Side-chain swaps in a nanobody against a Spirotrichea N6-adenine methyltransferase

The binder covers a surface of helices and loops on an N6-adenine methyltransferase from Spirotrichea, where methionines and prolines lie among polar and charged side chains. It is a 126-residue nanobody, with three variable loops (CDR1, CDR2 and CDR3) on a supporting framework. None of these binders has been made or assayed, so structures and binding outcomes alike are predictions.

Target sequence: MIKQNNFIENSVSVGEGEDNNSIMPDNFRERRDLEQYFFTKNTIEHLLSSFTMAVPNPEDLEKKLCLICAPTLAKAFHERLGLKITILDIDERFKELPGFKYFDLQAPIPFENEFEYILFDPPFFYITLDQMSKAIQVVANGKKDIKLMMSFMIRDEAQVKQSFKMFNLERTQYQLEYATVKPNRWENYGLYANVDLPMIKRMKKKGGSKW

Starting binder: QVQLQESGGGLVQAGGSLRLSCAASGNTSSIVATGWYRQAPGKERELVASIFINGITDYADSVKGRFTISRDNAKNTVYLQMNSLKPEDTAVYYCAAFLGYVTDDGYPFFLGIRYWGQGTQVTVSS

The predicted pose of the binder on its target:
């Protein structure tokens, strides 16, 4: 299968509502100035189950998992499972989430934490990959073995791997779904990781050779 | 309200095989996923294999090709067939049942968890 994806135009689908919705109410809009795109319910459930199975003790999961720019996943962890997962975001409409911490990727401020896992769903254009990599390193708080999962446009995979080279990211097989992105354009986005999770695996060449 | 009982552990020489069983009882219709975990001394519990209600299975890289997870719905039992065992597979093996429901679209939704068995020791001698 061809893995190359064309750059997808940012679009917001409003109104008539296909059942690819996010968990947010219809009147809660994605902020275009933040390049905010919410996951579909299917992606939320896939990610929630993957992390829950990977770190099955609830207290450990609360200490070890940091979500960055993925507030609807934090909301799902809280509402579905009663978990207080740390969520770093600049969008203060989410400040009532129990794990919310205001965080600006362009002005990252270090803080004490015990994170072992980061899930990062960044803006794709107005903040550079190098700037975001520095922000993630601040959150990692000196850990070189932090487990990072990060979404990005597949067309920029080489730049992702370069800017995040210290994290050793590889593309996973998982197809992210965004609620306001047309389904035939979801293939333009990839989930990159330096760890495998249940139902989310880094891609490998068959037969021991790399493609 | 789910009870899990592991069985099948024991002492085996390297290269050997064991089959672990996780028998579930109680309100088993709420189980949407079952996982086998292991914990070696001084290490954290790690996921080894999982099976979802829709039949999808998953494996840790360290056991892929050697271990097989399966489910017998008539017996409410999940199995872990362990072949080509190595000394590094020595651990207490636990099963865990994850509760949820299946939507009209067939999608499993997790409600939180999770019942654990008491564990079964697997010791692989060299």
């Amino acid at each position: 299968m061809i893995k190359q994806n064309n750059f997808i135009e940012n679009s917001v689908s409003v109104g008539e509502g296909e059942d690819n919705n996010s968990i947010m109410p219809d009147n809660f809009r994605e902020r275009r100035d933040l390049e905010q795109y919410f996951f579909t319910k299917n992606t939320i459930e896939h990610l929630l189950s993957s992390f829950t199975m990977a770190v099955p003790n609830p207290e450990d999961l609360e200490k070890k998992l940091c979500l960055i720019c993925a507030p609807t996943l934090a909301k799902a962890f809280h509402e579905r499972l009663g978990l207080k997962i740390t969520i770093l975001d600049i969008d203060e409409r989410f400040k009532e989430l129990p794990g919310f911490k205001y965080f600006d990727l362009q002005a990252p401020i270090p803080f004490e934490n015990e994170f072992e896992y980061i899930l990062f769903d960044p803006p794709f254009f107005y903040i550079t990959l190098d700037q975001m990599s520095k922000a993630i390193q601040v959150v990692a708080n000196g850990k070189k073995d932090i487990k990072l999962m990060m979404s990005f446009m597949i067309r920029d995979e080489a730049q992702v791997k370069q800017s995040f080279k210290m994290f050793n990211l590889e593309r996973t097989q998982y197809q992210l779904e965004y609620a306001t992105v047309k389904p035939n354009r979801w293939e333009n986005y990839g989930l990159y990781a330096n760890v495998d999770l249940p139902m989310i695996k880094r891609m490998k060449k068959k037969g021991g050779s790399k493609w | 309200q789910v009870q899990l009982q592991e069985s099948g552990g024991g002492l085996v020489q390297a290269g050997g095989s064991l089959r672990l069983s996780c028998a579930a009882s109680g309100n088993t219709s709420s189980i949407v996923a079952t996982g086998w975990y292991r914990q070696a001394p001084g290490k954290e519990r790690e996921l080894v294999a999982s099976i979802f209600i829709n039949g999808i299975t998953d494996y840790a890289d360290s056991v892929k090709g050697r271990f097989t997870i399966s489910r017998d719905n008539a017996k409410n039992t999940v199995y872990l067939q362990m072949n080509s065992l190595k000394p590094e597979d020595t651990a207490v093996y636990y099963c865990a049942a994850f509760l949820g429901y299946v939507t009209d679209d067939g999608y499993p939704f997790f409600l939180g968890i999770r019942y654990w068995g008491q564990g079964t020791q697997v010791t692989v001698s060299s």

Numbering runs sequentially along each chain and follows no antibody scheme. Initially, binder A33, F52, F98 and F110 gather around target M53, while binder Y37 and W116 rest on target P56. Each design swaps binder residues in the template, meaning the best binder so far.

Design 1. D58->N in CDR2 accompanies Y107->Q, F109->W and L111->F in CDR3. D58 forms a salt bridge with target K201, F109 lies against target E45 and R80, and Y107 and L111 graze the surface. The predicted binding call is a loss. N58 keeps only target P198, and W109 only target E45. The missing salt bridge may matter, but no swap is isolated.

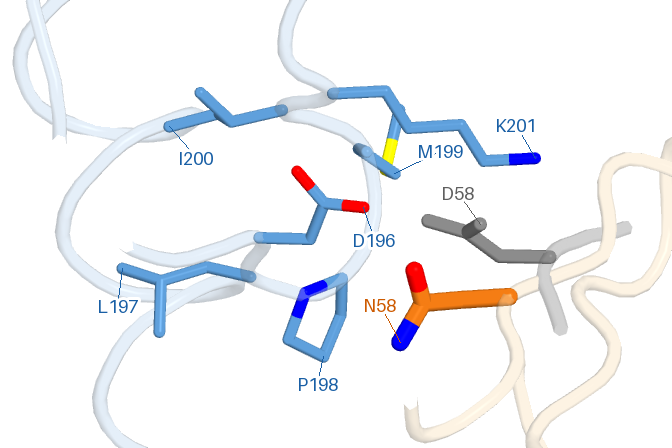
D58->N beside target D196 to K201, with the old side chain gray, the new one orange and target residues blue. These views use one predicted model apiece and draw its polar contacts as dashes; only those that persist from model to model count as bonds in the text.

Design 2. D58->N is made alone. Besides its salt bridge, D58 touches target P198 and hydrogen-bonds to the backbone of target M199. Once swapped, the binder is expected to grip far more loosely than the template. No reliable pose emerges. Asparagine is similar in size but neutral, which suggests that the charge matters here.

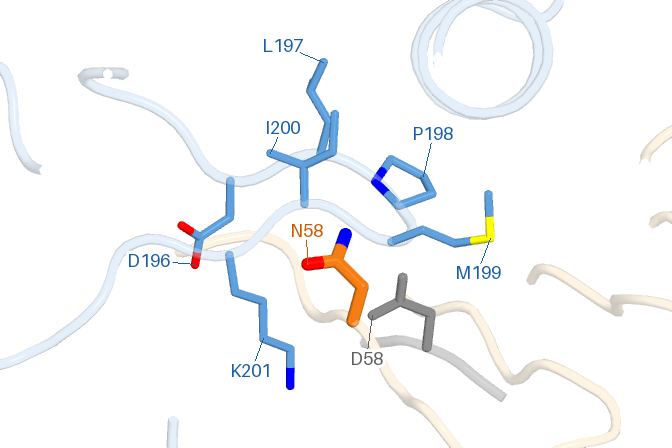
D58->N with target P198, M199 and K201.

Design 3. L111->Y replaces a CDR3 leucine that brushes target R80. What follows for predicted binding is enhancement, and this becomes the template. The binder shifts, Y111 grazes target L81, and binder A33 leaves target M53. So faint a new contact does not explain the gain.

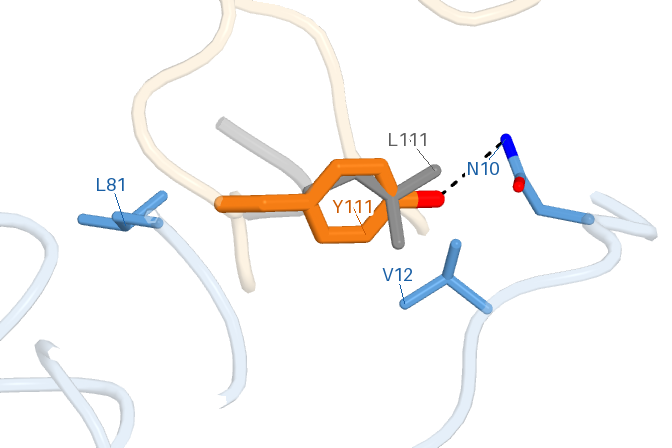
L111->Y near target N10, V12 and L81, with the old binder laid onto the new pose.

Design 4. T34->L in CDR1 and Y59->E in CDR2 alter residues without stable contacts. In CDR3, Y101->F alters a hydrogen-bond partner of target E45, and Y107->F a ring skimming target H46. This binder is predicted to engage less tightly than the template. In a shifted pose, L34 reaches target F7, F101 target S13, and F107 target H46 and M199. The added packing may not repay the lost hydrogen bond, though any of the swaps could be responsible.

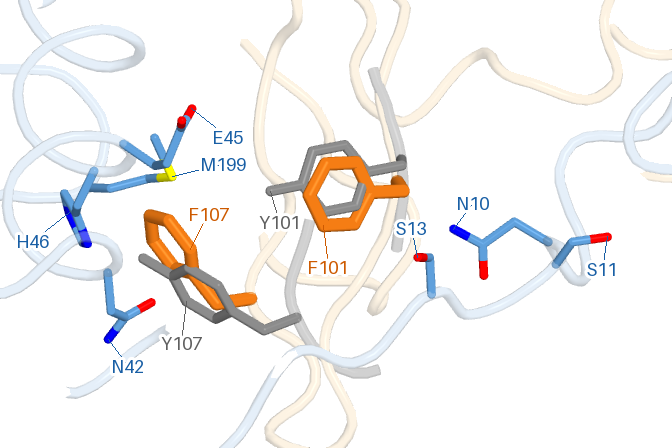
Y107->F and Y101->F with target S13, E45, H46 and M199.

Design 5. T28->N and T34->I, at CDR1 positions lacking steady contacts, join Y107->P and F110->W. Y107 skims target H46, and F110 sits on target S49 and M53. The computed call is a large loss. The binder moves, P107 meets target N42, and W110 keeps target S49 but loses M53. Tryptophan may be too bulky, or proline may distort the loop.

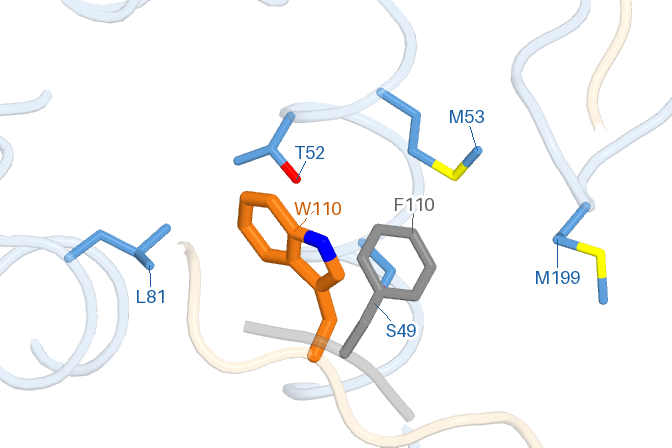
F110->W among target S49, T52, M53, L81 and M199.

Design 6. P108->Y replaces a CDR3 proline with no lasting target contact. With this swap, the modelled grip is looser than the template's. Y108 only brushes target E45 and S49 in a shifted pose, although framework salt bridges form with target D196 and R202. The contacts leave the loss unexplained.

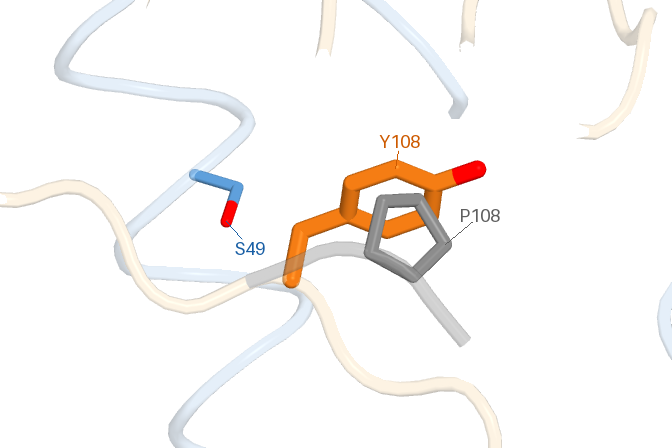
P108->Y near target S49, with the old binder laid onto the new pose.

Design 7. Y111->E puts an acid in place of the ring grazing target L81. The predicted consequence is impaired binding. The pose changes and E111 finds no steady partner. A charged group plausibly suits the neighbourhood of a leucine less well than a ring does.

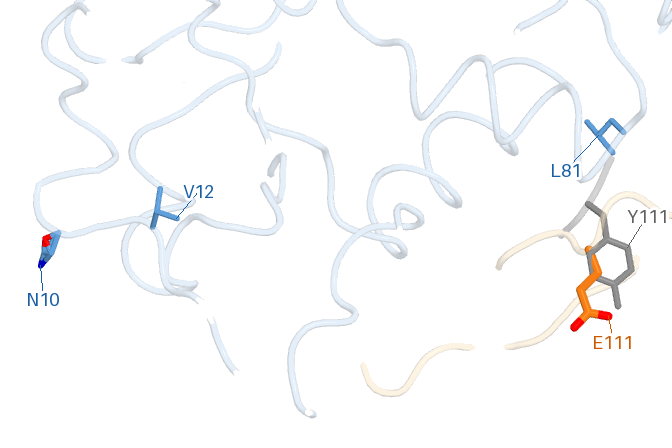
Y111->E near target N10, V12 and L81.

Design 8. V32->I, at a CDR1 position without stable contacts, joins Y107->F, F109->V and Y111->L. F109 rests on target E45, while Y107 and Y111 lightly touch target H46 and L81, respectively. This binder is expected to engage about as tightly as the template, which stays. After a shift, F107 meets target N42, V109 meets target R80, and L111 grazes target R80 and L81. Helpful and harmful swaps may be cancelling.

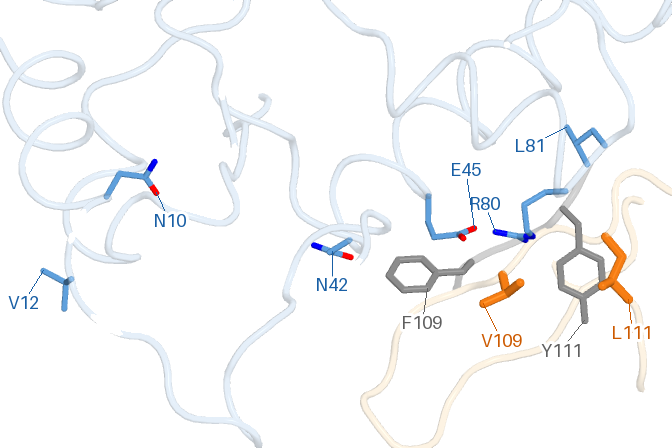
Y111->L and F109->V with target N42, E45, R80 and L81.

Design 9. F110->L trims the CDR3 side chain lying on target S49 and M53. The predicted call is a gain, and the swap enters the template. L110 keeps both contacts and adds a backbone hydrogen bond to S49. As the binder resettles, its A33, T57 and D58 pick up target M53, K201 and P198, respectively. A smaller hydrophobic residue probably lets the whole face seat better.

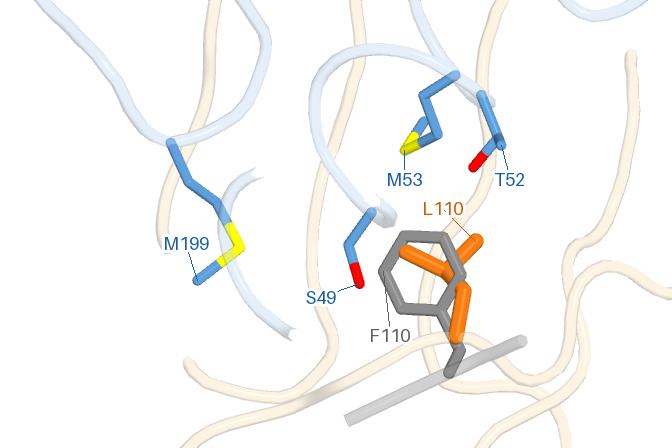
F110->L with target S49, T52, M53 and M199.

Design 10. D58->N is combined with F98->I, L110->F and G112->N in CDR3. D58 contacts target P198 and M199, F98 covers target M53 and P56, L110 holds target S49 and M53, and G112 skims target L81. Once these swaps are made, the computed grip is far looser than the template's. There is no trustworthy pose to inspect, but designs 2 and 9 cast suspicion on N58 and F110.

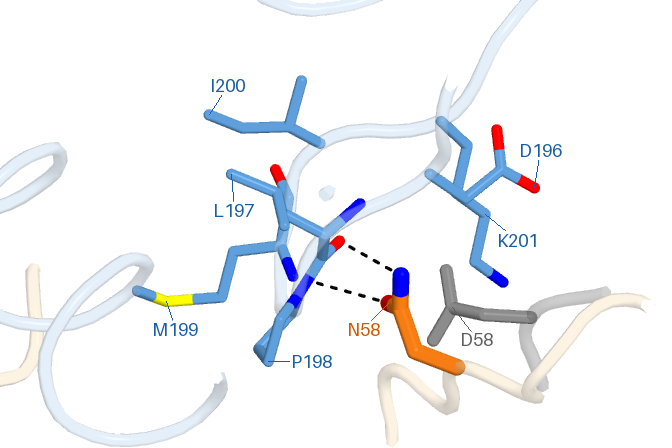
D58->N alongside target D196 to K201.

Design 11. V32->I alone slightly enlarges a CDR1 residue with no steady hold on the target. What follows is a predicted impairment. I32 has no partner either, yet binder F52 loses target P198 and binder Y101 loses its hydrogen bond to target E45. The extra bulk may act indirectly, by nudging neighbouring loops.

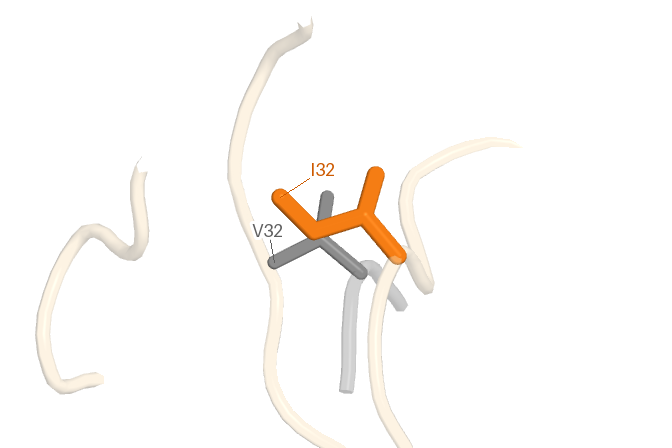
V32->I, with no target residue close enough to be drawn.

Design 12. L110->E brings a charge to the position covering target S49 and M53. This binder is modelled to engage far less tightly than the template. E110 retains target S49 and hydrogen-bonds to target T52, but gives up M53. One new hydrogen bond probably cannot pay for losing nonpolar packing and stripping water from a carboxylate.

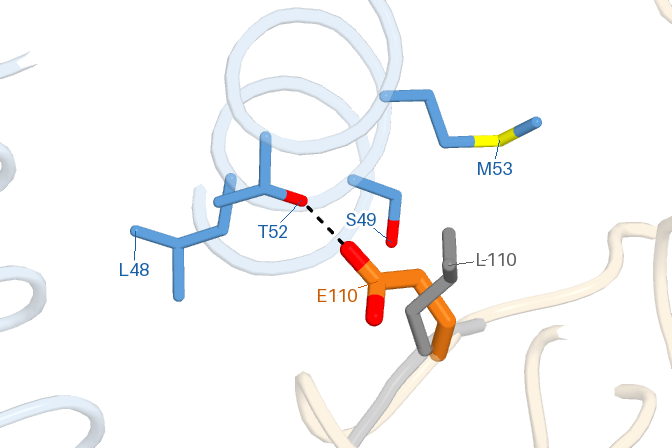
L110->E with target L48, S49, T52 and M53.

Design 13. F52->L in CDR2 comes with Y107->V, P108->Y and F109->V. F52 lies on target M53, P198 and M199, Y107 on target H46 and M199, and F109 on target E45 and H46, while P108 just reaches M199. The predicted call is a gain, and all four pass into the template. L52 keeps target M53 and M199, both valines meet target E45, and V107 also meets target N42. Y108 lies against target M199 and makes a backbone hydrogen bond to target S49, while L110 loses its own. Smaller neighbours may give Y108 room it lacks in design 6, but the credit belongs to the group.

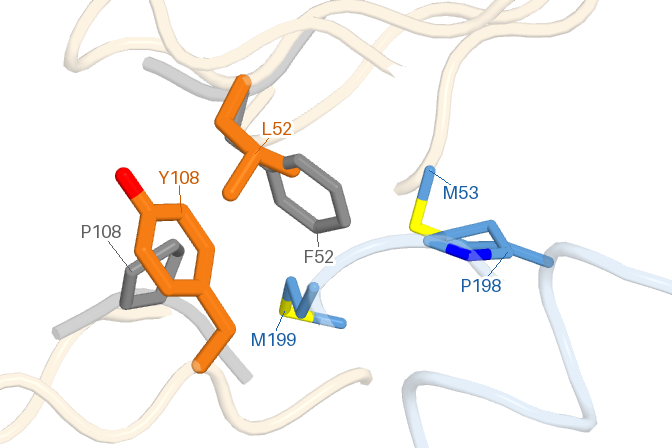
F52->L and P108->Y with target M53, P198 and M199.

Design 14. Y108->S removes the ring resting on target M199. With it gone, the binder is expected to grip more loosely than the template. S108 preserves the backbone hydrogen bond to target S49 but loses M199, suggesting that the ring's packing contributes in this version of the loop.

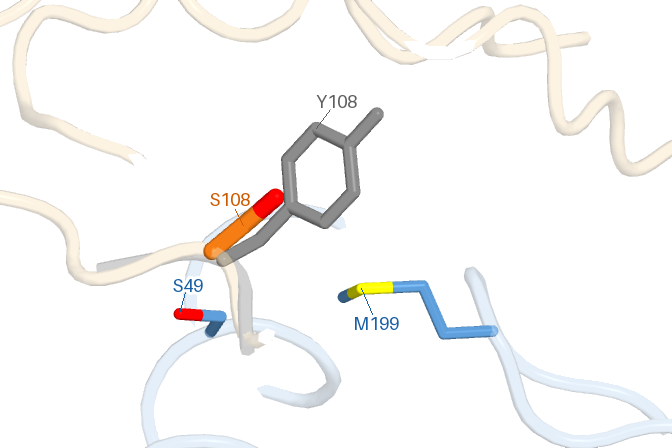
Y108->S with target S49 and M199.

Design 15. The binder is changed by T57->Q and D58->M in CDR2, plus L110->E and Y111->W. T57 bonds through its backbone to target K201, D58 touches target P198, L110 contacts target S49, T52 and R80, and Y111 grazes target L81. Severe impairment is predicted. In a shifted pose, Q57 keeps its bond, M58 spreads over target D196 to P198, and W111 reaches target T52, P56, P58 and L81, but E110 disengages. Designs 2 and 12 make positions 58 and 110 the likely causes.

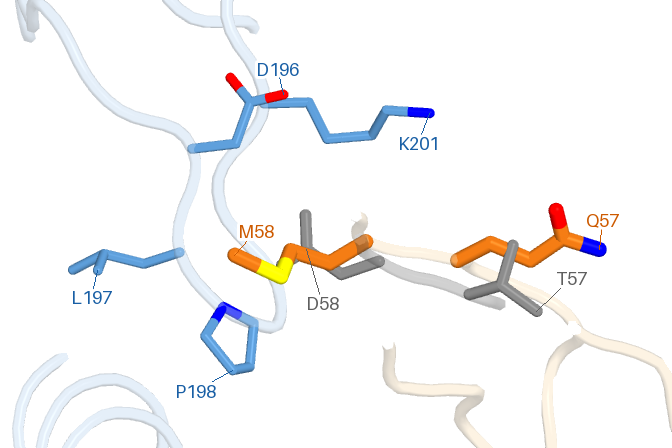
D58->M and T57->Q with target D196, L197, P198 and K201.

Design 16. D105->N neutralizes a CDR3 residue hydrogen-bonded to target N42. This binder is predicted to engage about as tightly as the template, which is kept. N105 bonds to target D19 instead, so one polar contact seems to stand in for another.

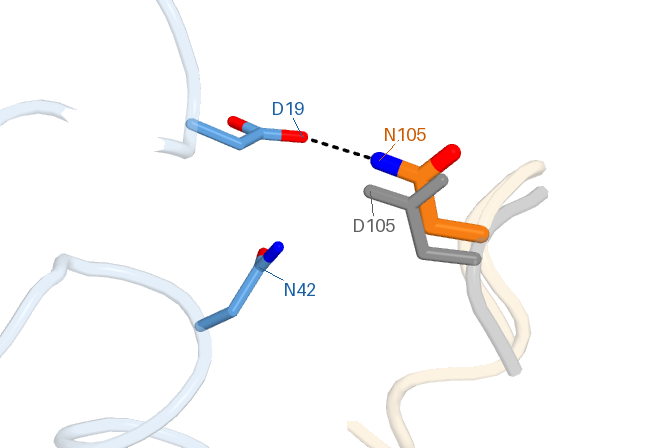
D105->N with target D19 and N42.

Design 17. D105->E, Y108->G, Y111->N and R114->K all fall in CDR3. The old residues contact, in order, target N42, S49 and M199, L81 (lightly), and the backbone of P56. The computed call is a large loss. K114 keeps its bond and N111 gains one to target R80. E105 holds target N42 but nears the like-charged target E177, G108 loses target M199, and binder L52 leaves target M53. Removing the ring at 108 probably contributes, perhaps along with charge repulsion and a floppier loop.

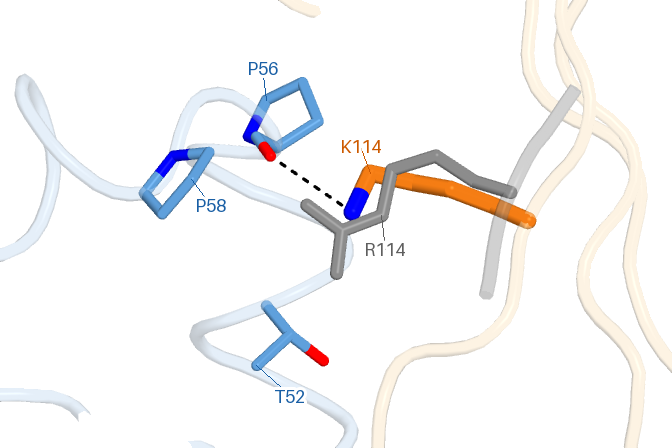
R114->K with target T52, P56 and P58.

The best binder overall is design 13, which carries F52->L, Y107->V, P108->Y, F109->V, F110->L and L111->Y. It is predicted to bind far better than the starting nanobody, and its interface is modelled with confidence.

Final binder: QVQLQESGGGLVQAGGSLRLSCAASGNTSSIVATGWYRQAPGKERELVASILINGITDYADSVKGRFTISRDNAKNTVYLQMNSLKPEDTAVYYCAAFLGYVTDDGVYVLYGIRYWGQGTQVTVSS

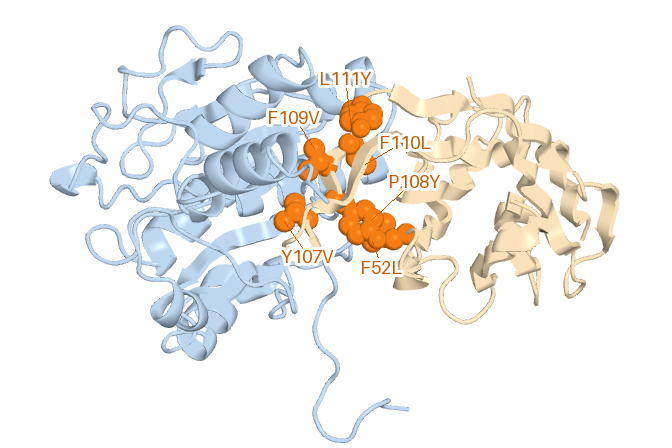
The final complex, with the target pale blue, the binder pale orange and side chains that differ from the start as orange spheres.

The predictions favor nonpolar cover for the target's methionines and prolines: binder A33, L52 and F98 on M53, binder Y37, F98 and W116 on P56, binder L47 on P198, and binder L52 and Y108 on M199. Binder E44, D61 and K64 add salt bridges to target K64, R202 and D196, respectively, though no swap tests them.

On the binder, single swaps favor leucine at 110, tyrosine at 111, valine at 32 and aspartate at 58, even though that aspartate's initial salt bridge is absent from the final model. Tyrosine at 108 is favored only in the later setting, with valines at 107 and 109 and leucines at 52 and 110. Position 105 accepts aspartate or asparagine. The predictions argue against neutralizing 58, placing an acid at 110 or 111, putting a large ring at 110, or shrinking 108 once it rests on target M199.